Fitting a Minibinder to the Helices of a PIN Domain

How does a small protein grip a surface where greasy side chains lie among lysines, glutamines and asparagines? It has to cover the hydrocarbon without stranding polar groups that were comfortable in water. That was the problem posed by this largely helical site on a bacterial PIN domain protein.

The target sequence was MKILVDANIALDVLLQRQSFYVSATKVLGLSKGGIELFISASTITDIYYIVRRGLKSKETAIALLKNLLTSVDIAAVTGSEIRQAIDLEWSDFEDAVQYATGENIAVDYIVTRNTSDYTSAALPVVTPDELLGIIISNA

The starting binder, 93 residues long, was DEDEEIREEVREYLRYAIAFLISLNLELLNFDFDNEDYDRFLEKIANYAEYFRQLFQEVEDSDPDDPDDLEEIEEEARRKFEEFKELLEEFRQ

Folding the sequences together gives this model.
């Protein structure tokens, strides 16, 4: 099983966002159950910037990213994903890039706190709690 | 100057405490969804992390020329971190 993880799920853990931290942590814990987790390359750069700003340290942001990457893999974002995203003509271009990335590596789910941006997607887009419920039901 | 050096030392300790909690969480990742002890410990990590981030903001908001406030923040941060380390020892047992 392959899952594309939205930036906010990673940030919930790395910035210790109350109300979301436990669910986001359990999503990352799926990597310990043989589930492949991916974060897109463009999302990784966004995570770095946000964490660096929040903790005011480049060294800390890099260290936390290294730790995150022991549990998740990076999904490439190439010209192919960008061209696909342009053709989708979604109102949120970054979400279209994430969707195209997920399609091209054949993920089973995209996990995000905001599923409304993906309403026309054939690829299932779920919240952390929905994903965890699906995984528990199939165990 | 000396006051800015103290501020940076306190800031660095708080970064260390926050990074420790995040790194610990990533180390403790598991595939056990019905473990109430694990869930409660994750909630404790989150509560301590929120406390340290609050202290980090107090350092950012403090008077740069008043080292007594910074010393008080550092003492509280160290006390809370030792408290957390004791909870971690209990959890691992």

All the structures and outcomes here were a model's predictions, not laboratory measurements. The binder met the target with its first two helices and the loop between them. Each step mutated the binder and was compared with the baseline, the best design up to that point.

We began with F33→D + A46→E, which gave a large loss in predicted affinity. Loop residue F33 had rested on the target's L30, L132, I135 and I136, and A46, in helix 2, on its Y21. The variant could not be placed reliably. Bringing carboxylates to nonpolar surfaces may have been costly, but neither mutation could be blamed individually.

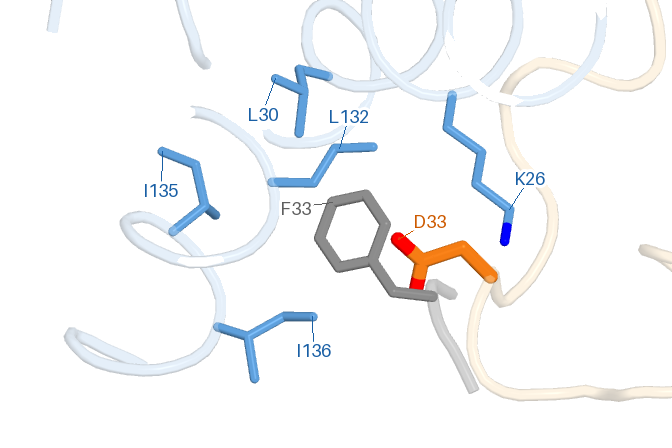
F33→D near target L30, L132, I135 and I136, with the old side chain gray, the new one orange and target residues blue. These views use one predicted model apiece and draw its polar contacts as dashes; a bond that most other predictions lack is treated as absent in the text.

With I22→Y + S23→Y in helix 1, modelled affinity worsened. I22 had touched the target's L14, Q16 and L64. Tyrosine traded Q16 for V13 and N67 and hydrogen-bonded to the L68 backbone, while Y23 lost serine's hydrogen bond to target N67. The rings may have been too bulky, since binder F31 also slipped off target L30 and I135.

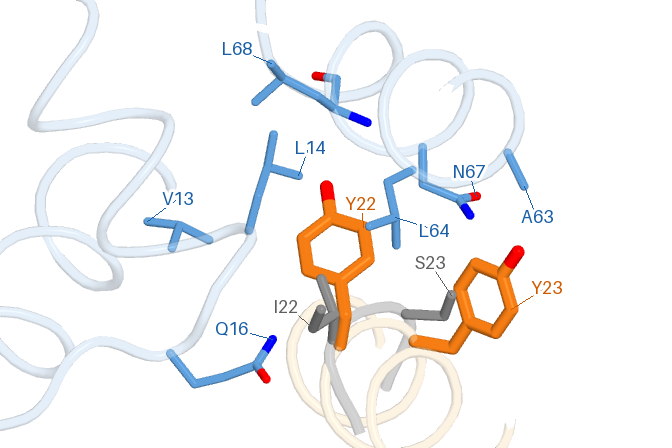
I22→Y + S23→Y among target V13, L14, L64, N67 and L68.

In the E60→N variant, the binder's predicted hold was essentially unchanged. This helix 2 glutamate had leaned on target K56, which the shorter, neutral asparagine hardly reached. Apparently that contact mattered little.

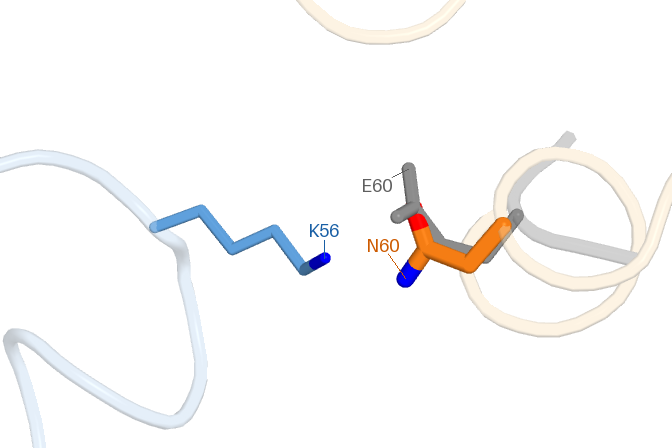
E60→N beside target K56.

F33→L + D39→Q greatly hindered predicted binding. Leucine shrank the side chain on the target's hydrophobic patch, and glutamine removed the charge that helix 2 had paired with target K26. No dependable arrangement of the complex emerged. The lost salt bridge was a plausible cause, though it was not tested alone.

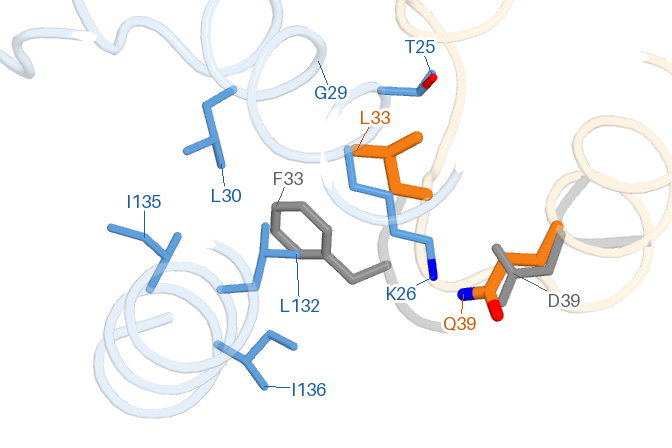
F33→L + D39→Q laid onto the earlier design's pose, near target K26, L30, L132 and I136.

A46→L left predicted affinity about level. Alanine had touched target Y21 and made a backbone hydrogen bond to Q18; leucine lay against Q16, Q18 and Y21. Binder R15 and I18 lost their contacts with target L55, perhaps offsetting the added packing. The starting design remained the baseline.

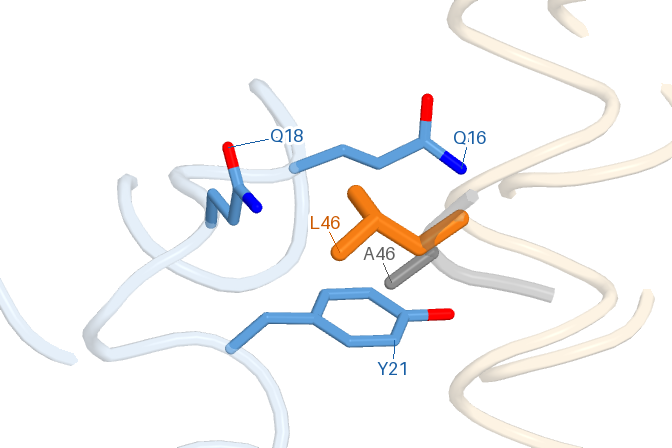
A46→L with target Q16, Q18 and Y21.

Next came A19→V + L29→A, and computed affinity improved. In helix 1, A19 had only grazed target T60 and L64, whereas valine settled against L64. In the loop, shortening L29 gave up packing on target L28, G29 and K32, kept T25, and brought a backbone hydrogen bond to K32. Binder L26 gained one to K32 as well. Filling one gap while trimming elsewhere may have seated the binder better. Both mutations entered the baseline, sharing the credit.

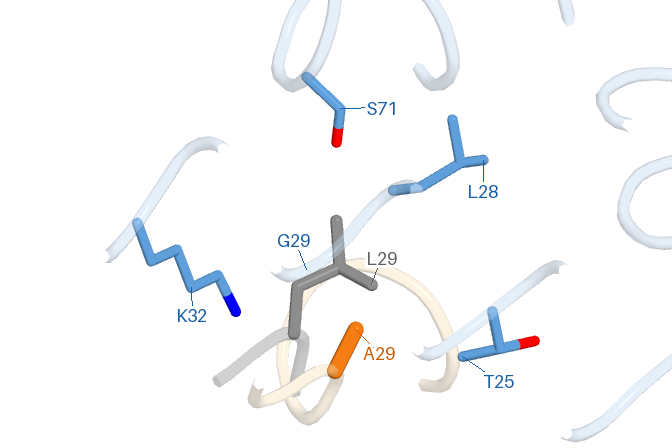
L29→A near target T25, L28, G29 and K32.

With A46→I + F56→I, both in helix 2, the predicted hold was weaker. Isoleucine 46 added target Q16 to the existing Y21 contact, but position 56, which by now rested on target L55, lost steady contact. Lost reach could explain this, as could the poorer fit of β-branched residues in a helix.

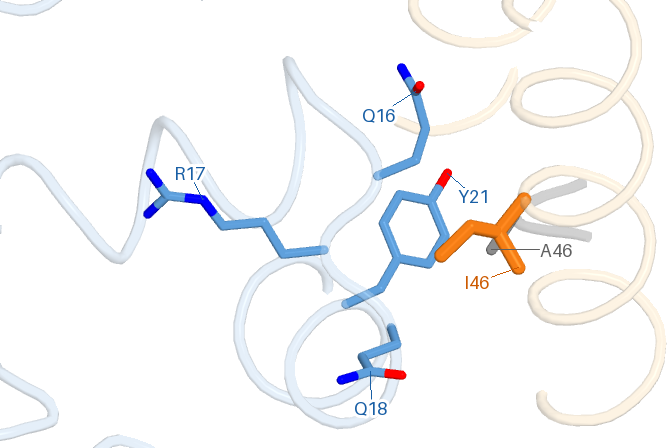
A46→I beside target Q16 and Y21.

F33→L by itself was neutral for predicted binding. In this baseline the phenylalanine touched target K26, L132 and I136, and leucine retained only I136. That tolerance cast suspicion on D39→Q in the earlier pair, although the baseline had changed in between.

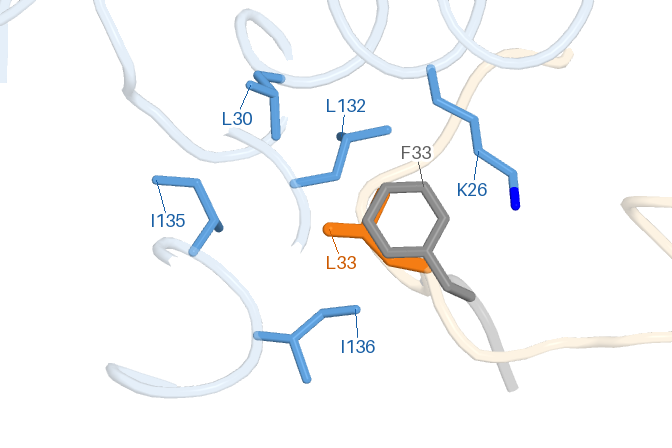
F33→L near target K26, L132 and I136.

I22→Y + L26→I, in helix 1, brought a loss of predicted affinity. Tyrosine again extended beyond target L14 and L64 to V13, N67 and the L68 backbone. Isoleucine 26 kept target N67 but gave up leucine's packing on V13 and L28 and its backbone bond to K32. Tyrosine's extra contacts had now accompanied a setback twice, though never alone.

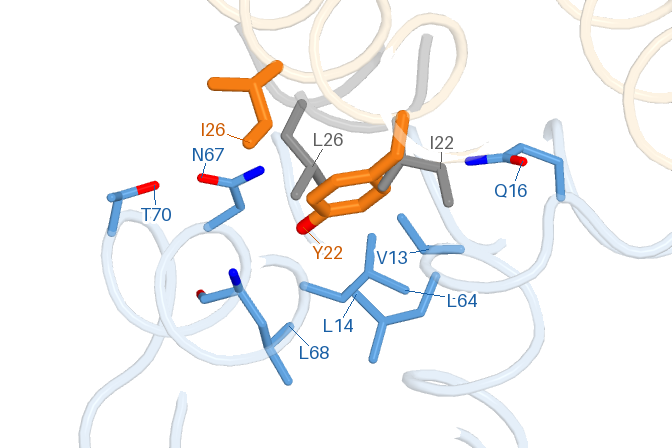
I22→Y + L26→I among target V13, L14, L64, N67 and L68.

After L42→Y, modelled affinity was maintained. This helix 2 position stayed on target T25 and added a backbone hydrogen bond with Y21. Meanwhile binder R11 came near target K56, and those like charges may have cancelled any benefit.

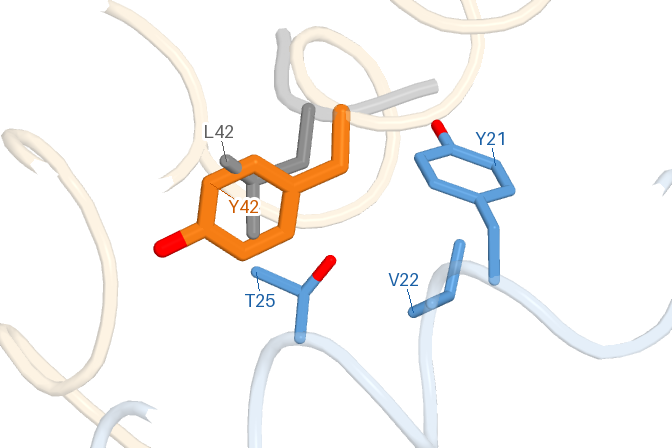
L42→Y with target Y21, V22 and T25.

In the R53→F + F56→L variant, the expected hold was much the same. On helix 2, arginine had touched target L15, and phenylalanine covered both L15 and L55. Leucine 56 preserved the old ring's contact with L55. These target leucines seemed to accept different nonpolar partners.

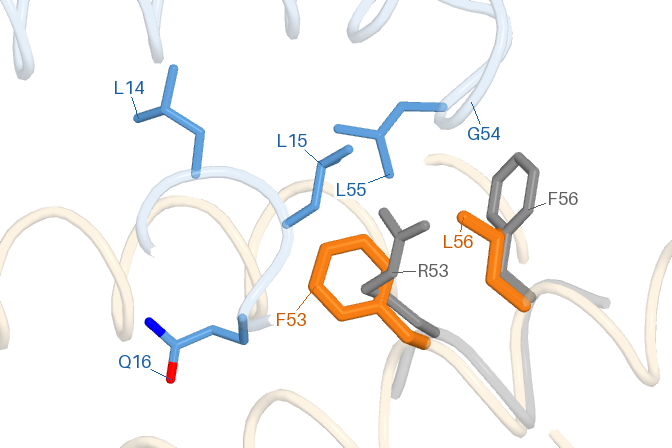
R53→F + F56→L facing target L15 and L55.

S23→T made little difference to predicted binding. The helix 1 serine by now scarcely met target N67, and threonine hydrogen-bonded to it. An exposed hydrogen bond often earns little, because it replaces bonds to water.

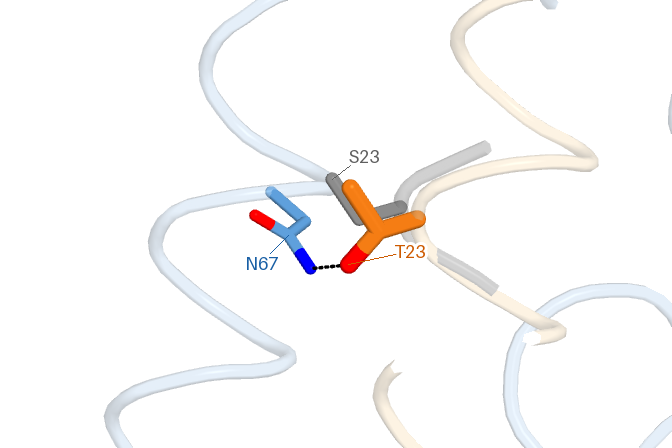
S23→T beside target N67.

S23→M + F31→W lowered predicted affinity. Methionine packed against target N67, but in the loop, tryptophan failed to keep phenylalanine's contacts with target L30 and G33 or find lasting new ones. The larger ring probably fitted poorly, although methionine may have contributed.

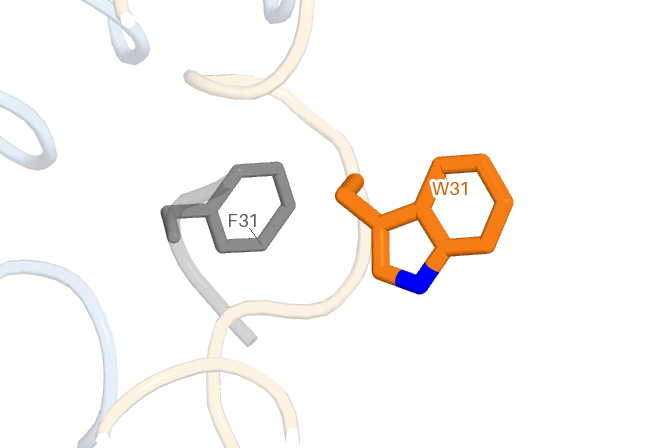
F31→W, with the old binder laid onto the new pose and no target residue near enough to draw.

With F33→K, computed affinity held steady. Lysine abandoned the ring's contacts with target K26, L132 and I136 and made no persistent replacements. Evidently this baseline depended little on position 33, where a flexible, charged side chain could presumably turn toward water.

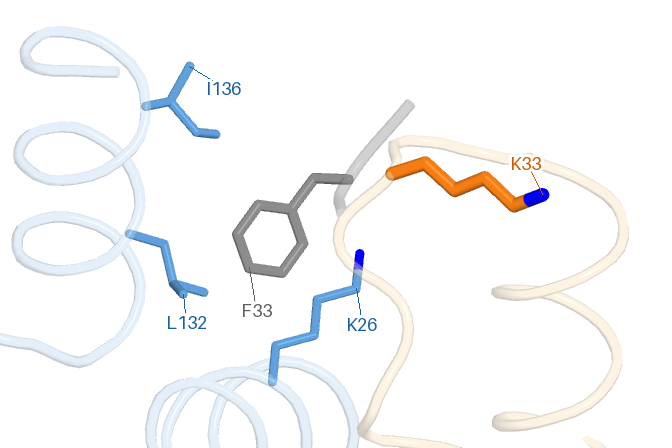
F33→K near target K26, L132 and I136.

In the L26→Y + E43→Y variant, the predicted hold weakened. Tyrosine 26 kept target L28, N67 and the backbone bond to K32, but exchanged V13 for L68 and S71. In helix 2, Y43 touched target V22 just as glutamate had. Binder N25 lost its hydrogen bond to target T25, so the added bulk may have shifted helix 1.

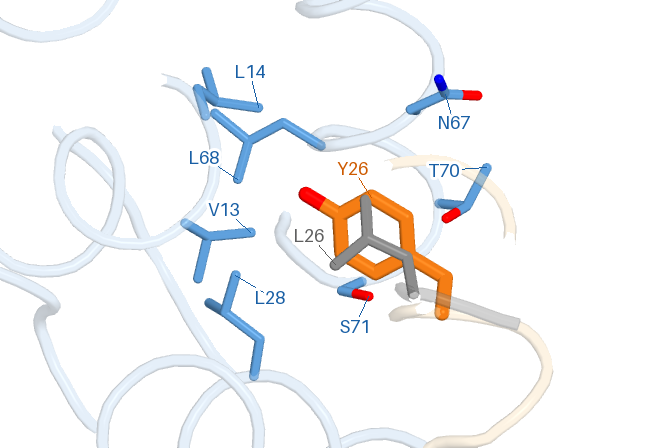
L26→Y among target V13, L28, N67, L68 and S71.

A46→L, tried on the baseline carrying V19 and A29, helped predicted binding. Where alanine touched only target Y21, leucine spanned Y21 and T25, and binder N47 gained a hydrogen bond to Y21. On the starting design, the same leucine had faced Q16 and Q18 rather than T25, so its value seemed to depend on how the binder sat. It joined the baseline.

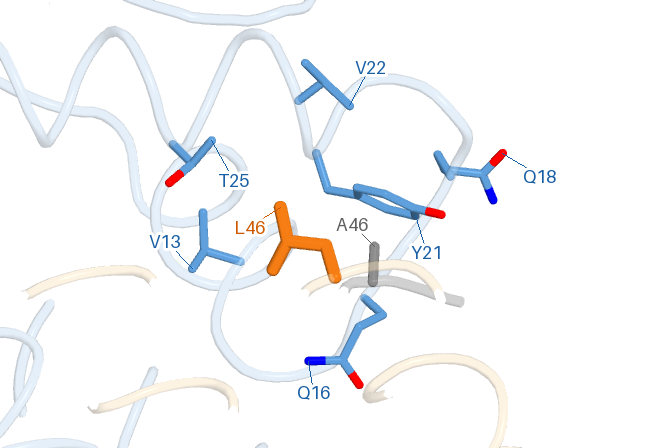
A46→L with target Y21, V22 and T25.

R53→H gave roughly equal predicted affinity. Arginine now rested on target L55; histidine kept that contact, added L15 and Q16, and hydrogen-bonded to the L14 backbone. The contacts did not explain the lack of gain, and the baseline stood.

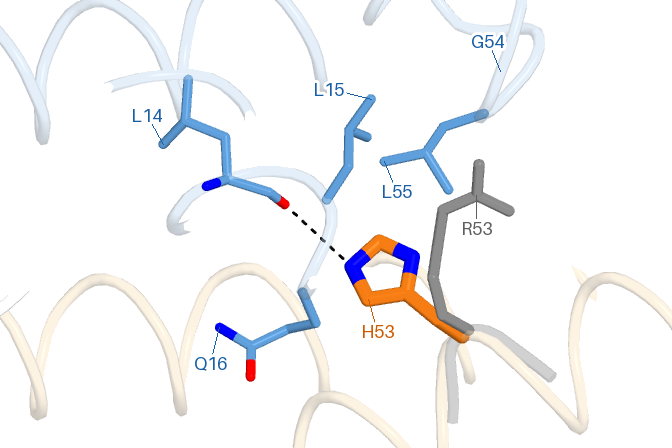
R53→H among target L14, L15, Q16 and L55.

The best design overall therefore carried A19→V + L29→A + A46→L. It was predicted to bind far better than the start, with a confidently modelled interface.

Its sequence was DEDEEIREEVREYLRYAIVFLISLNLELANFDFDNEDYDRFLEKILNYAEYFRQLFQEVEDSDPDDPDDLEEIEEEARRKFEEFKELLEEFRQ

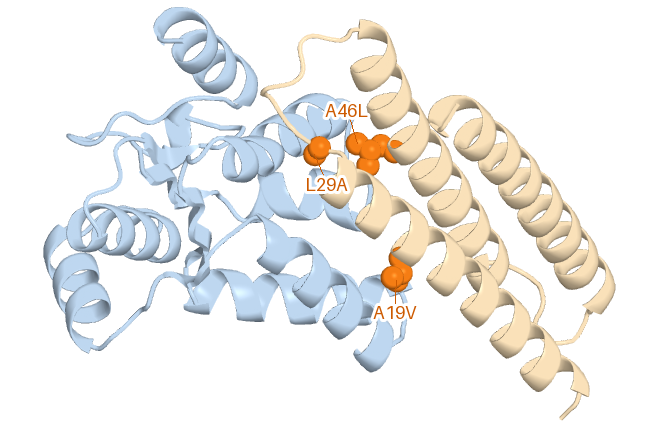
The final complex, with the target pale blue, the binder pale orange and the side chains that differ from the start as orange spheres.

So what did this target want? The predictions favored modest aliphatic side chains on its helices: the binder's V19 and I22 against target L64, L26 against L28 and N67, and L46 across Y21 and T25. In the loop, they favored a small residue at 29, tested only together with V19, and phenylalanine at 31 against target L30, L132 and I136. Position 56 seemed to need a nonpolar side chain that reached target L55. Around this packing, binder R15 bonded to the target backbone at L55 and K56, N25 to T25, and N47 and E50 to Y21, while D39 paired with K26.

The predictions argued against larger rings at binder positions 22, 23, 26 and 31, glutamate at 46, isoleucine at 46 or 56, and losing the charge at 39, though each warning came from paired mutations. Positions 42, 53 and 60 tolerated the changes tried, as did 33 once V19 and A29 were present. Throughout, the predictions favored side chains that suited the available space, and extra contacts alone were a poor guide.